# Edits to a nanobody against a PadR family regulator from *Flavobacterium*

The target is a PadR family transcriptional regulator from *Flavobacterium*, and the sequence studied may be only one domain of it. PadR proteins are transcription factors that bind DNA through a winged-helix fold. The binder is a nanobody, a single antibody domain that reaches its target mainly through three loops, CDR1, CDR2 and CDR3. Structures and outcomes alike were computed, with each binding label resting on interface scores from predicted structures, and nothing was measured.

Target sequence: MKPEEIISWIFLALGISSKNEAVGYERISQIADGINHAIPTHKEIQFSINWLISKNLVSKNDKKYSLSENGKILFSKSEIKSQILLSLWKELEHEIKLLNSDIA

Starting nanobody: QVQLVESGGGLVQPGGSLRLSCAASGFTFSRYVMNWYRQVPGQGLEWVTSILTNGFKLYADSVKGRFTVSRDNPKSTVSLQMNSLKPEDTGVYYCMAENFGGGPSVHWGQGTQVTVSS

Co-folded model of the target and the binder:
């Protein structure tokens, strides 16, 4: 998978799993595996989370993660465009590509 | 050829229960996220629940605590136990299968009618 596809996969897993409370690495991995039928590597999760934090889309508190206000806005924007997980993943990937292309 | 066939719908009084079943064929069932959606006449399609490939379950807020989704991978079936039914649960319930891997696909069933009325 390309970096933006991996980041969007982890962002999708985090957005789903952290609706009620911040979650740790294990929960993110569990949901990501359930979505894609593939266990993400530690490097894939770590890289994705660090990138998402750097873009102010994810907040960290005491080794747990949740969507920031900007992350919630982006996630909700993509949910409005699609009500199925496959299309939601593709919309999030599109949005992440736009953010990545804006960085020099 | 892919098929999803829902069953178990019917007429039930408020507070009653129904169990829906969806029989799948023509694809590798264990690799698919399975979903239930419902359509109320005159309204759009509403997501109800998903069960992920590893058995993790997701529910819409409107059905949490009342509905339970389950899957039986060897039998290629997904089920929806609906308890404490309300008139607003009335609709056509659709089973949907989706795969995200290298060949993403989406498949819909024909639907089964659930009517909750006194």
């Amino acid at each position: 998978m390309k970096p933006e596809e991996i980041i969007s996969w982890i962002f999708l897993a985090l957005g789903i799993s952290s609706k009620n409370e911040a979650v740790g690495y294990e929960r993110i991995s569990q949901i990501a595996d359930g979505i894609n039928h593939a266990i993400p590597t530690h490097k894939e999760i770590q890289f994705s989370i660090n990138w998402l934090i750097s873009k102010n889309l994810v907040s960290k508190n005491d080794k747990k993660y949740s969507l920031s206000e900007n992350g919630k806005i982006l996630f909700s924007k993509s949910e409005i465009k699609s009500q199925i997980l496959l299309s939601l993943w593709k919309e999030l990937e599109h949005e992440i590509k736009l953010l990545n292309s804006d960085i020099a | 050829q892919v098929q999803l066939v829902e069953s178990g719908g019917g007429l039930v009084q408020p507070g009653g229960s129904l169990r829906l079943s969806c029989a799948a064929s023509g694809f590798t069932f264990s690799r698919y996220v399975m979903n239930w959606y419902r359509q109320v006449p005159g309204q759009g399609l509403e997501w109800v629940t998903s069960i992920l490939t590893n058995g993790f379950k997701l529910y819409a807020d409107s059905v949490k605590g009342r509905f339970t989704v389950s899957r039986d991978n060897p039998k290629s079936t997904v089920s929806l136990q609906m308890n404490s039914l309300k008139p607003e649960d009335t609709g056509v319930y659709y089973c949907m299968a989706e795969n995200f891997g290298g060949g993403p696909s989406v498949h819909w069933g024909q639907g089964t009618q659930v009517t909750v009325s006194s």

The site on the target combines two kinds of surface. One is greasy: I16, I31, I35, I84, L85, L86 and the aromatic W89. The other is polar, with exposed backbone around Q30, D33 and G34, and the side chain of H37 close by. In the starting model, the binder's CDR2 lay over the stretch from Q30 to H37, while its CDR3 covered I84 to W89. CDR1 added R31 against H37 and V33 against I35.

Each step below was tried on the running best, meaning the best design up to that point.

## Step 1: F to I at position 56

The way I see it, F to I at position 56 is a gain for binding, at least as predicted, and it was carried forward. The residue sits in CDR2. The binder's F56 had rested against the target's Q30 and I31, and I56 touched the same two residues. The smaller aliphatic side chain thus kept the greasy contact with I31, but the contacts do not show why it scored better.

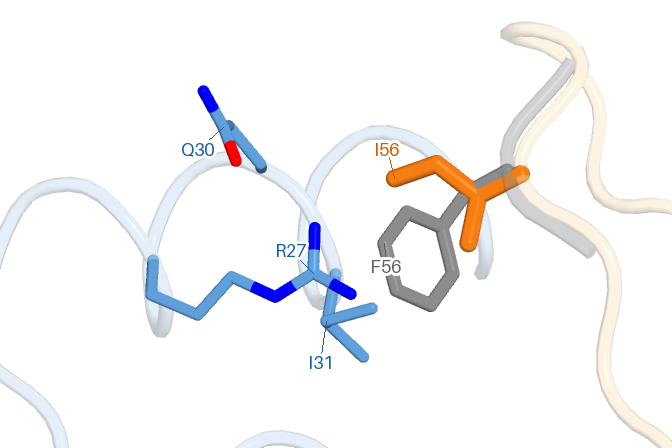
Close-up of F to I at position 56, with the old side chain in gray, the new one in orange and the target's R27, Q30 and I31 in blue. Dashes in these pictures mark polar contacts in a single prediction; the text follows the consensus of the predictions, so the two can differ.

## Step 2: I to T at position 56 and E to Q at position 98

Relative to the running best, I to T at position 56 with E to Q at position 98 greatly weakened the predicted association with the target, and the pair was dropped. In CDR2, T56 kept I31 but lost Q30. In CDR3, E98 had hydrogen-bonded to the backbone of L85 and L86 while lying against L85, and Q98 kept only the contact with L85. V33 also lost I35, and T53 lost its packing on G34. The missing hydrogen bonds probably contributed, though the two edits cannot be separated.

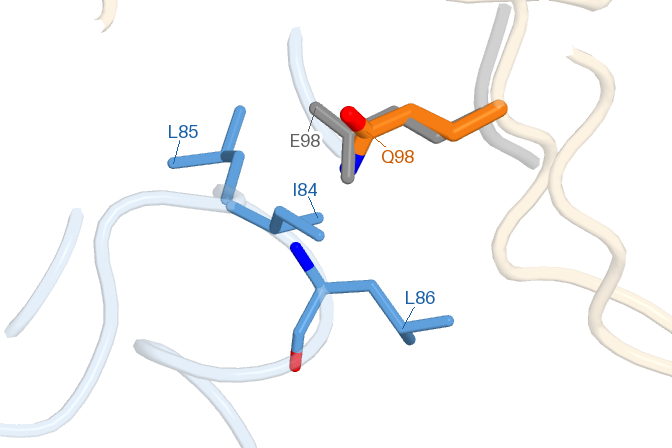
Close-up of E to Q at position 98, with the target's I84, L85 and L86.

## Step 3: F to D at position 100 and P to R at position 104

Consequence of F to D at position 100 with P to R at position 104: much weaker predicted binding, so the running best stood. Both residues are in CDR3. F100 had covered I35, L85, L86 and W89. D100 kept L86 and W89 and formed a salt bridge with the target's K90, but it also came near E5, which carries the same negative charge. P104 had touched L86, whereas R104 held no lasting contact. A likely reason is that a charged residue replaced an aromatic one on greasy ground, and the salt bridge did not make up for it.

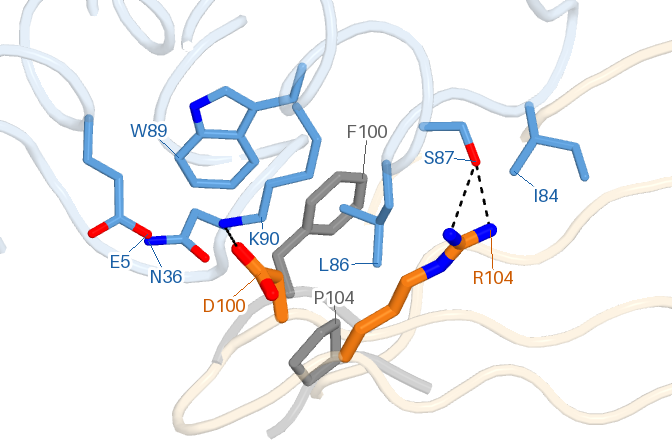
Close-up of F to D at position 100 and P to R at position 104, with the target's E5, N36, I84, L86, S87, W89 and K90.

## Step 4: S to E at position 30 and T to Q at position 53

Should S to E at position 30 and T to Q at position 53 be adopted, the target would be held far more weakly, according to the prediction. Neither was kept. In CDR1, S30 had only grazed H37, and E30 made no lasting contact. In CDR2, the side chain of T53 had hydrogen-bonded to the backbone of D33 and G34 and to H37. Q53 kept the bond to H37, the backbone pairing with G34 and the packing on both residues, but lost its side chain's bonds to the target backbone. The longer side chain may suit that spot less well, although E30 was changed alongside it.

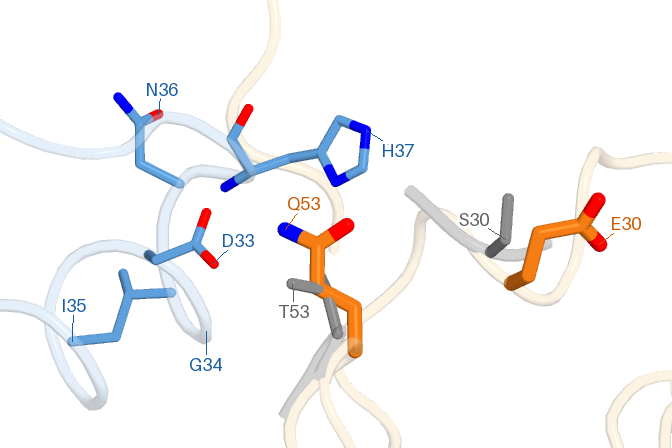
Close-up of T to Q at position 53 and S to E at position 30, with the target's D33, G34, I35, N36 and H37.

## Step 5: T to R at position 53 and I to L at position 56

Against the target, the variant with T to R at position 53 and I to L at position 56 was predicted to perform far worse than the running best, which therefore stayed in place. Both edits are in CDR2. R53 hydrogen-bonded to the backbone of D33 and N36 and kept the backbone pairing with G34, but it lost the hydrogen bond to H37 and its packing on G34. L56 touched Q30 and I31, just as I56 had. Elsewhere, W108 gained I84 and V33 lost I35. Arginine's bulk at position 53 is a plausible cause, but L56 cannot be cleared.

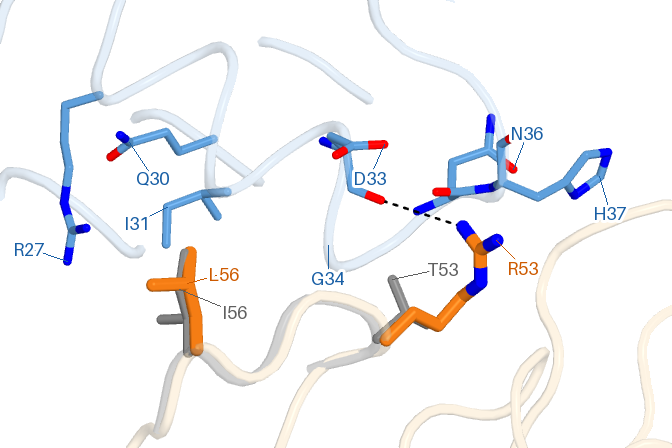
Close-up of T to R at position 53 and I to L at position 56, with the target's R27, Q30, I31, D33, G34, N36 and H37.

## Step 6: N to L at position 54 and F to V at position 100

Basically, N to L at position 54 with F to V at position 100 pushed predicted binding sharply downward, and the pair was not kept. In the running best, N54 in CDR2 hydrogen-bonded to the backbone of Q30 and rested on G34, while F100 in CDR3 covered I35, L85, L86 and W89. The model could not place the new variant reliably on the target, so there are no trustworthy new contacts to compare and no way to divide the blame.

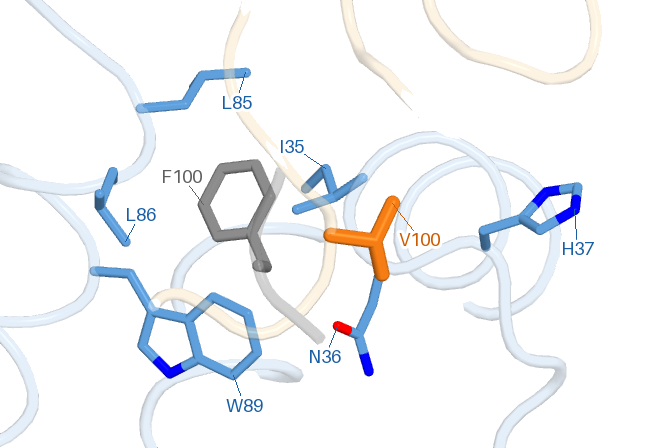
Close-up of F to V at position 100, with the variant laid onto the earlier design's pose and the target's I35, N36, H37, L85, L86 and W89.

## Step 7: R to Q at position 31 and E to Y at position 98

The way I see it, R to Q at position 31 with E to Y at position 98 is a heavy loss for binding, as predicted, and the running best was unchanged. In CDR1, Q31 still met H37, as R31 had. In CDR3, Y98 lay against L85 and L86 but made none of E98's hydrogen bonds to their backbone. V33 lost I35, and T53 lost its packing on G34. The lost polar contacts at position 98 are the likelier cause, though this pair alone cannot prove it.

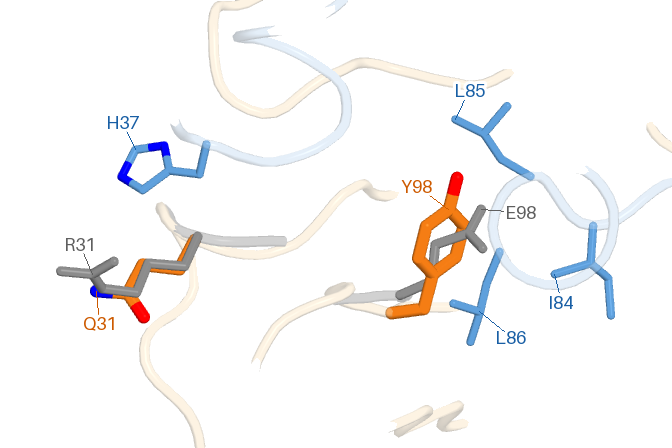
Close-up of E to Y at position 98 and R to Q at position 31, with the target's H37, I84, L85 and L86.

## Step 8: L to P at position 52

Relative to the running best, L to P at position 52 greatly weakened the predicted association with the target, and it was set aside. L52, in CDR2, had rested on I31 and G34. With P52 the nanobody was modelled in a different position on the target, where the proline only brushed Q83 and I84. Because the whole placement changed, the contacts cannot be compared one by one, and they do not explain the result.

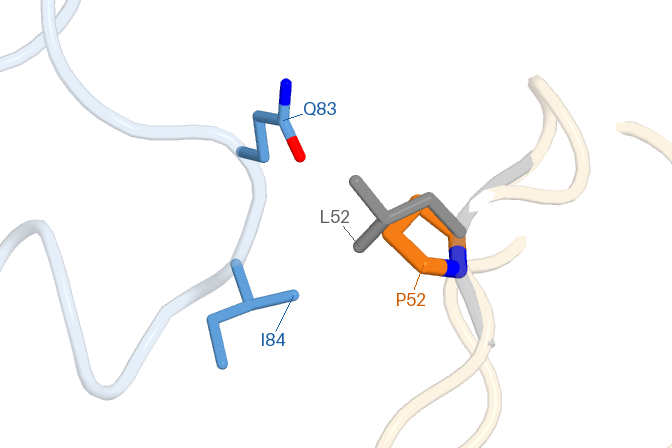
Close-up of L to P at position 52, with the old binder laid onto the new pose and the target's Q83 and I84.

## Step 9: I to R at position 56 and F to L at position 100

Consequence of I to R at position 56 with F to L at position 100: much weaker predicted binding, and neither edit was carried forward. The binder was again modelled in a different position. In CDR2, R56 lost Q30 and I31 and only skimmed Q83. In CDR3, L100 kept L85 but no longer met I35, L86 or W89. Putting a charge where a greasy residue had faced I31 may have mattered, but the pair leaves this open.

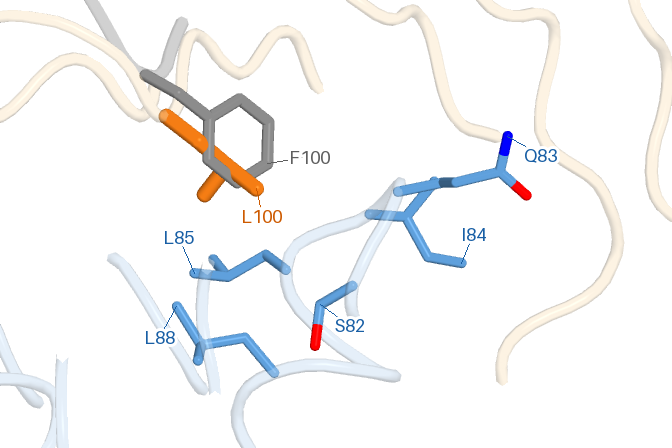
Close-up of F to L at position 100, with the old binder laid onto the new pose and the target's S82, Q83, I84, L85 and L88.

## Step 10: F to Y at position 100

Should F to Y at position 100 be adopted, the target would be held about equally tightly, by the model's estimate. With nothing gained, F100 was retained. In CDR3, Y100 kept L86 and W89, lost I35 and L85, and picked up E5 and K90, including a hydrogen bond to E5. Tyrosine is still aromatic, and its added polar contact may have offset the greasy ones it gave up.

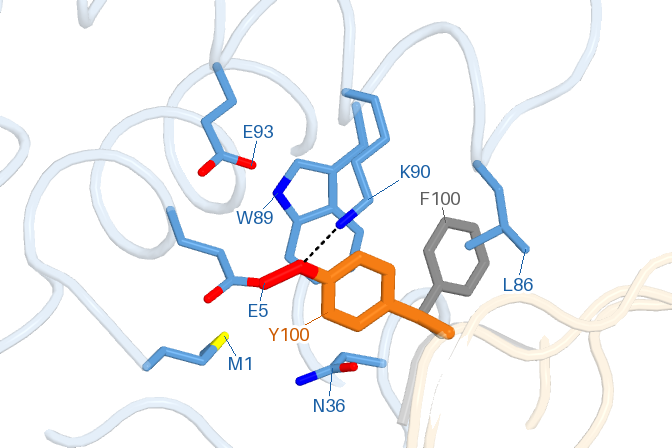
Close-up of F to Y at position 100, with the target's M1, E5, N36, L86, W89, K90 and E93.

## Step 11: L to A at position 58

Against the target, the variant with L to A at position 58 was predicted to perform far worse than the running best, so L58 stayed. This residue, in CDR2, had rested on the target's I16, and A58 made no lasting contact. Alanine is probably too small to fill the space beside I16. As the only edit in this step, it carries the whole predicted loss.

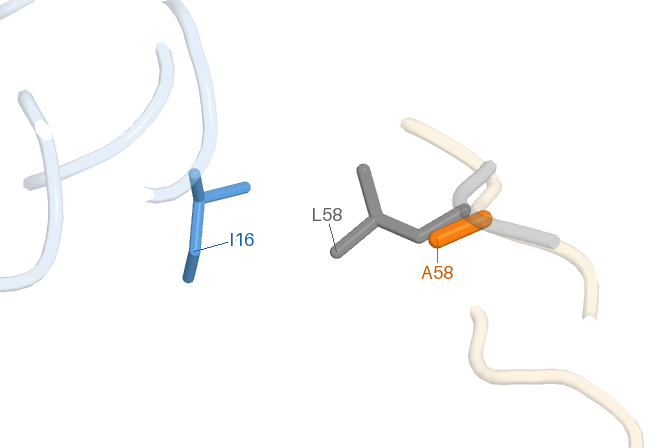
Close-up of L to A at position 58, with the target's I16.

## Step 12: E to Y at position 98

Basically, E to Y at position 98 pushed predicted binding sharply downward, and E98 was retained. This was the CDR3 edit of step 7, now without the change at position 31, so it is harmful by itself in the predictions. Y98 touched L86 but lost L85 and both hydrogen bonds to the target backbone. V33 also lost I35, T53 its packing on G34, and F100 its contact with L85. Tyrosine lacks glutamate's charge and is much bulkier, which probably explains the poorer fit.

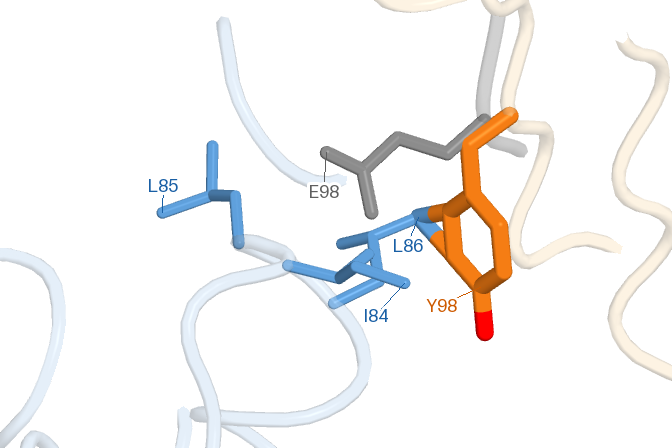
Close-up of E to Y at position 98, with the target's I84, L85 and L86.

## Step 13: T to V at position 53 and I to L at position 56

The way I see it, T to V at position 53 with I to L at position 56 is a heavy loss for binding, again as predicted, and the running best stood. In CDR2, V53 kept the backbone pairing with G34 and still touched G34 and H37, but its side chain made none of T53's hydrogen bonds. L56 again matched I56's contacts, and R31 lost H37. Valine is close to threonine in size but is nonpolar, so the missing hydrogen bonds are the likely cause, with L56 a remaining doubt.

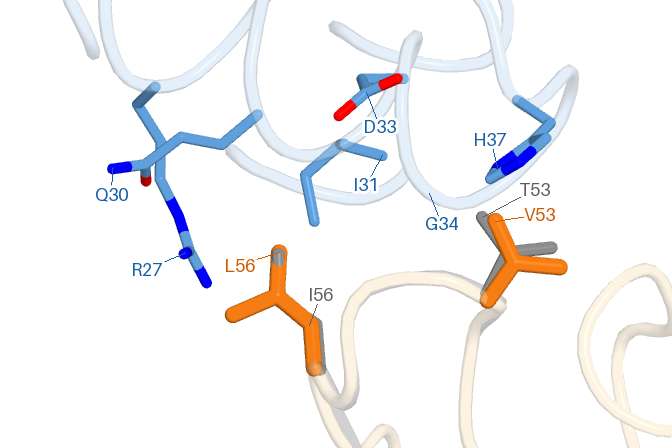
Close-up of T to V at position 53 and I to L at position 56, with the target's R27, Q30, I31, D33, G34 and H37.

## Step 14: F to L at position 100 and G to H at position 103

Relative to the running best, F to L at position 100 with G to H at position 103 strengthened the predicted association with the target, and both edits were carried forward. In CDR3, L100 met the same I35, L85, L86 and W89 as F100 had. Neither G103 nor H103 held a lasting contact, but the backbone of nearby G101 gained a hydrogen bond to N36. That bond may have helped, though the gain cannot be assigned to either edit. Step 9 had also placed leucine at position 100, alongside R56, so that failure did not rule leucine out.

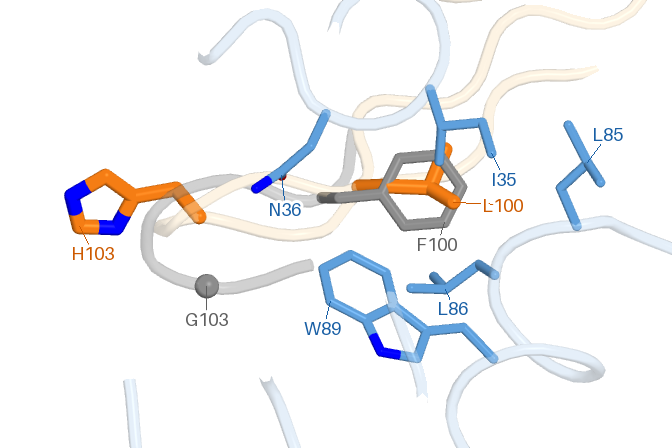
Close-up of F to L at position 100 and G to H at position 103, with the target's I35, N36, L85, L86 and W89.

## Step 15: V to L at position 33 and L to D at position 100

Consequence of V to L at position 33 with L to D at position 100: much weaker predicted binding, and both were dropped. In CDR1, L33 kept I35 and added L85. In CDR3, D100 behaved as in step 3, keeping L86 and W89 and pairing with K90 while sitting near the like-charged E5. E98 gave up L85 for L86. The charge at position 100 is the likelier problem, since L33 lost no contact of its own.

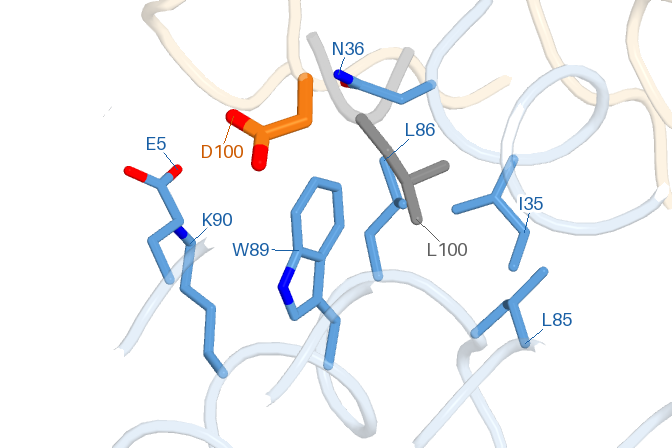
Close-up of L to D at position 100, with the target's E5, I35, N36, L85, L86, W89 and K90.

## Step 16: N to L at position 54

Should N to L at position 54 be adopted, the target would be held far more weakly, the prediction says, and N54 was kept. Here the CDR2 edit of step 6 stood alone. L54 lost the hydrogen bond to the backbone of Q30 and the contact with G34, and rested on D33 instead. The G101 bond to N36 also vanished. A greasy side chain cannot replace asparagine's polar contact, which probably accounts for much of the loss.

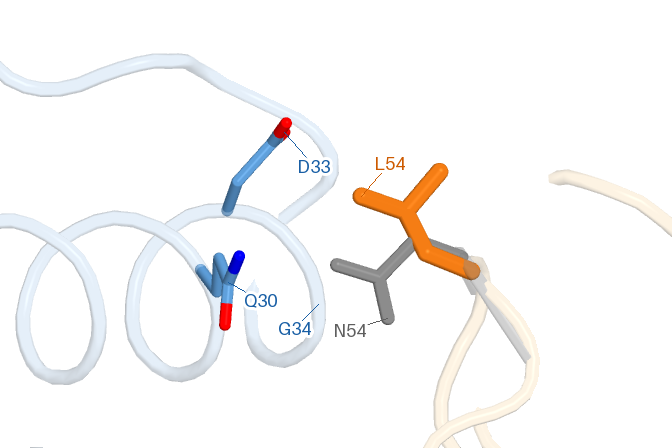
Close-up of N to L at position 54, with the target's Q30, D33 and G34.

## Step 17: S to L at position 105

Against the target, the variant with S to L at position 105 was predicted to perform worse than the running best, so S105 remained. Serine and leucine at this CDR3 position both made only marginal contact with L86. The contacts do not explain the drop.

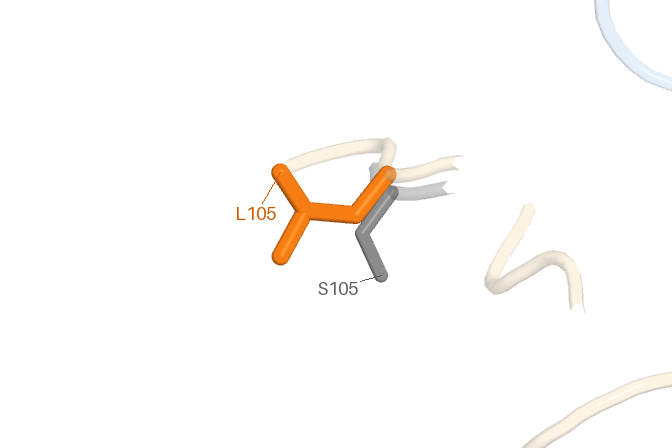
Close-up of S to L at position 105, where no target residue is close enough to be drawn.

## Step 18: G to S at position 55 and G to S at position 102

Basically, G to S at position 55 with G to S at position 102 pushed predicted binding nowhere, and the running best was left as it was. One residue is in CDR2 and the other in CDR3. Neither touched the target steadily before or after, which fits the flat result.

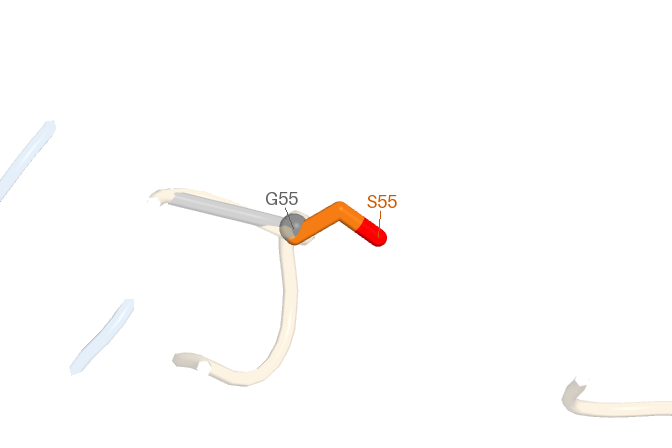
Close-up of G to S at position 55, where no target residue is close enough to be drawn.

## The best design

The best design overall was the one from step 14, which differs from the start by I56, L100 and H103. It was predicted to bind far better than the starting nanobody, and its interface was modelled with confidence.

Final nanobody: QVQLVESGGGLVQPGGSLRLSCAASGFTFSRYVMNWYRQVPGQGLEWVTSILTNGIKLYADSVKGRFTVSRDNPKSTVSLQMNSLKPEDTGVYYCMAENLGGHPSVHWGQGTQVTVSS

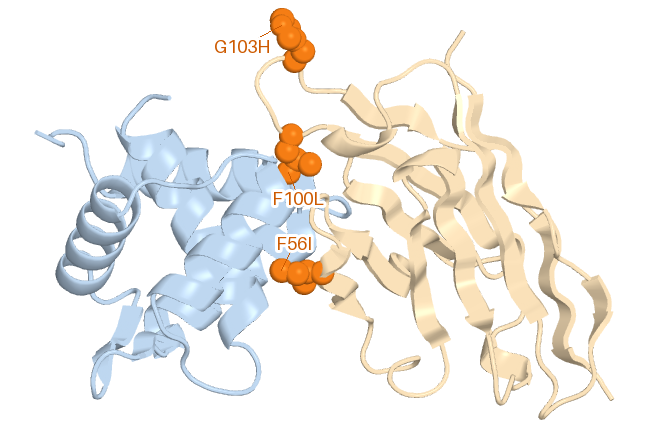
The whole final complex, with the target in pale blue, the binder in pale orange and the side chains that differ from the start as orange spheres.

## What this target wants from a binder

The predictions favor a binder that meets both surfaces of the site in kind. Over the greasy patch of I35, L85, L86 and W89, position 100 needs a sizeable nonpolar or aromatic side chain. Phenylalanine and tyrosine came out level, and leucine was in the best design, though it arrived with H103. Aspartate should be avoided there: it fell far short twice, each time with a partner edit. Leucine at position 58 is needed to reach I16, and alanine is too small. At position 56, isoleucine against I31 is the best choice seen. Threonine, arginine and leucine all appeared in losing pairs, so their own effects are uncertain.

The polar stretch wants small or polar side chains that can hydrogen-bond to the target's backbone. N54 does this at Q30, and leucine in its place was costly even alone. T53 does it at D33 and G34, and glutamine, arginine and valine all accompanied large losses, though never as single edits. E98 plays the same part at L85 and L86, where tyrosine alone was harmful and glutamine failed in a pair.

Two cautions remain. Proline at position 52 is best avoided, since it came with a changed placement and a large predicted loss. Leucine at position 105 is also disfavored, for reasons the contacts do not reveal, while serines at positions 55 and 102 appear harmless but bring no gain.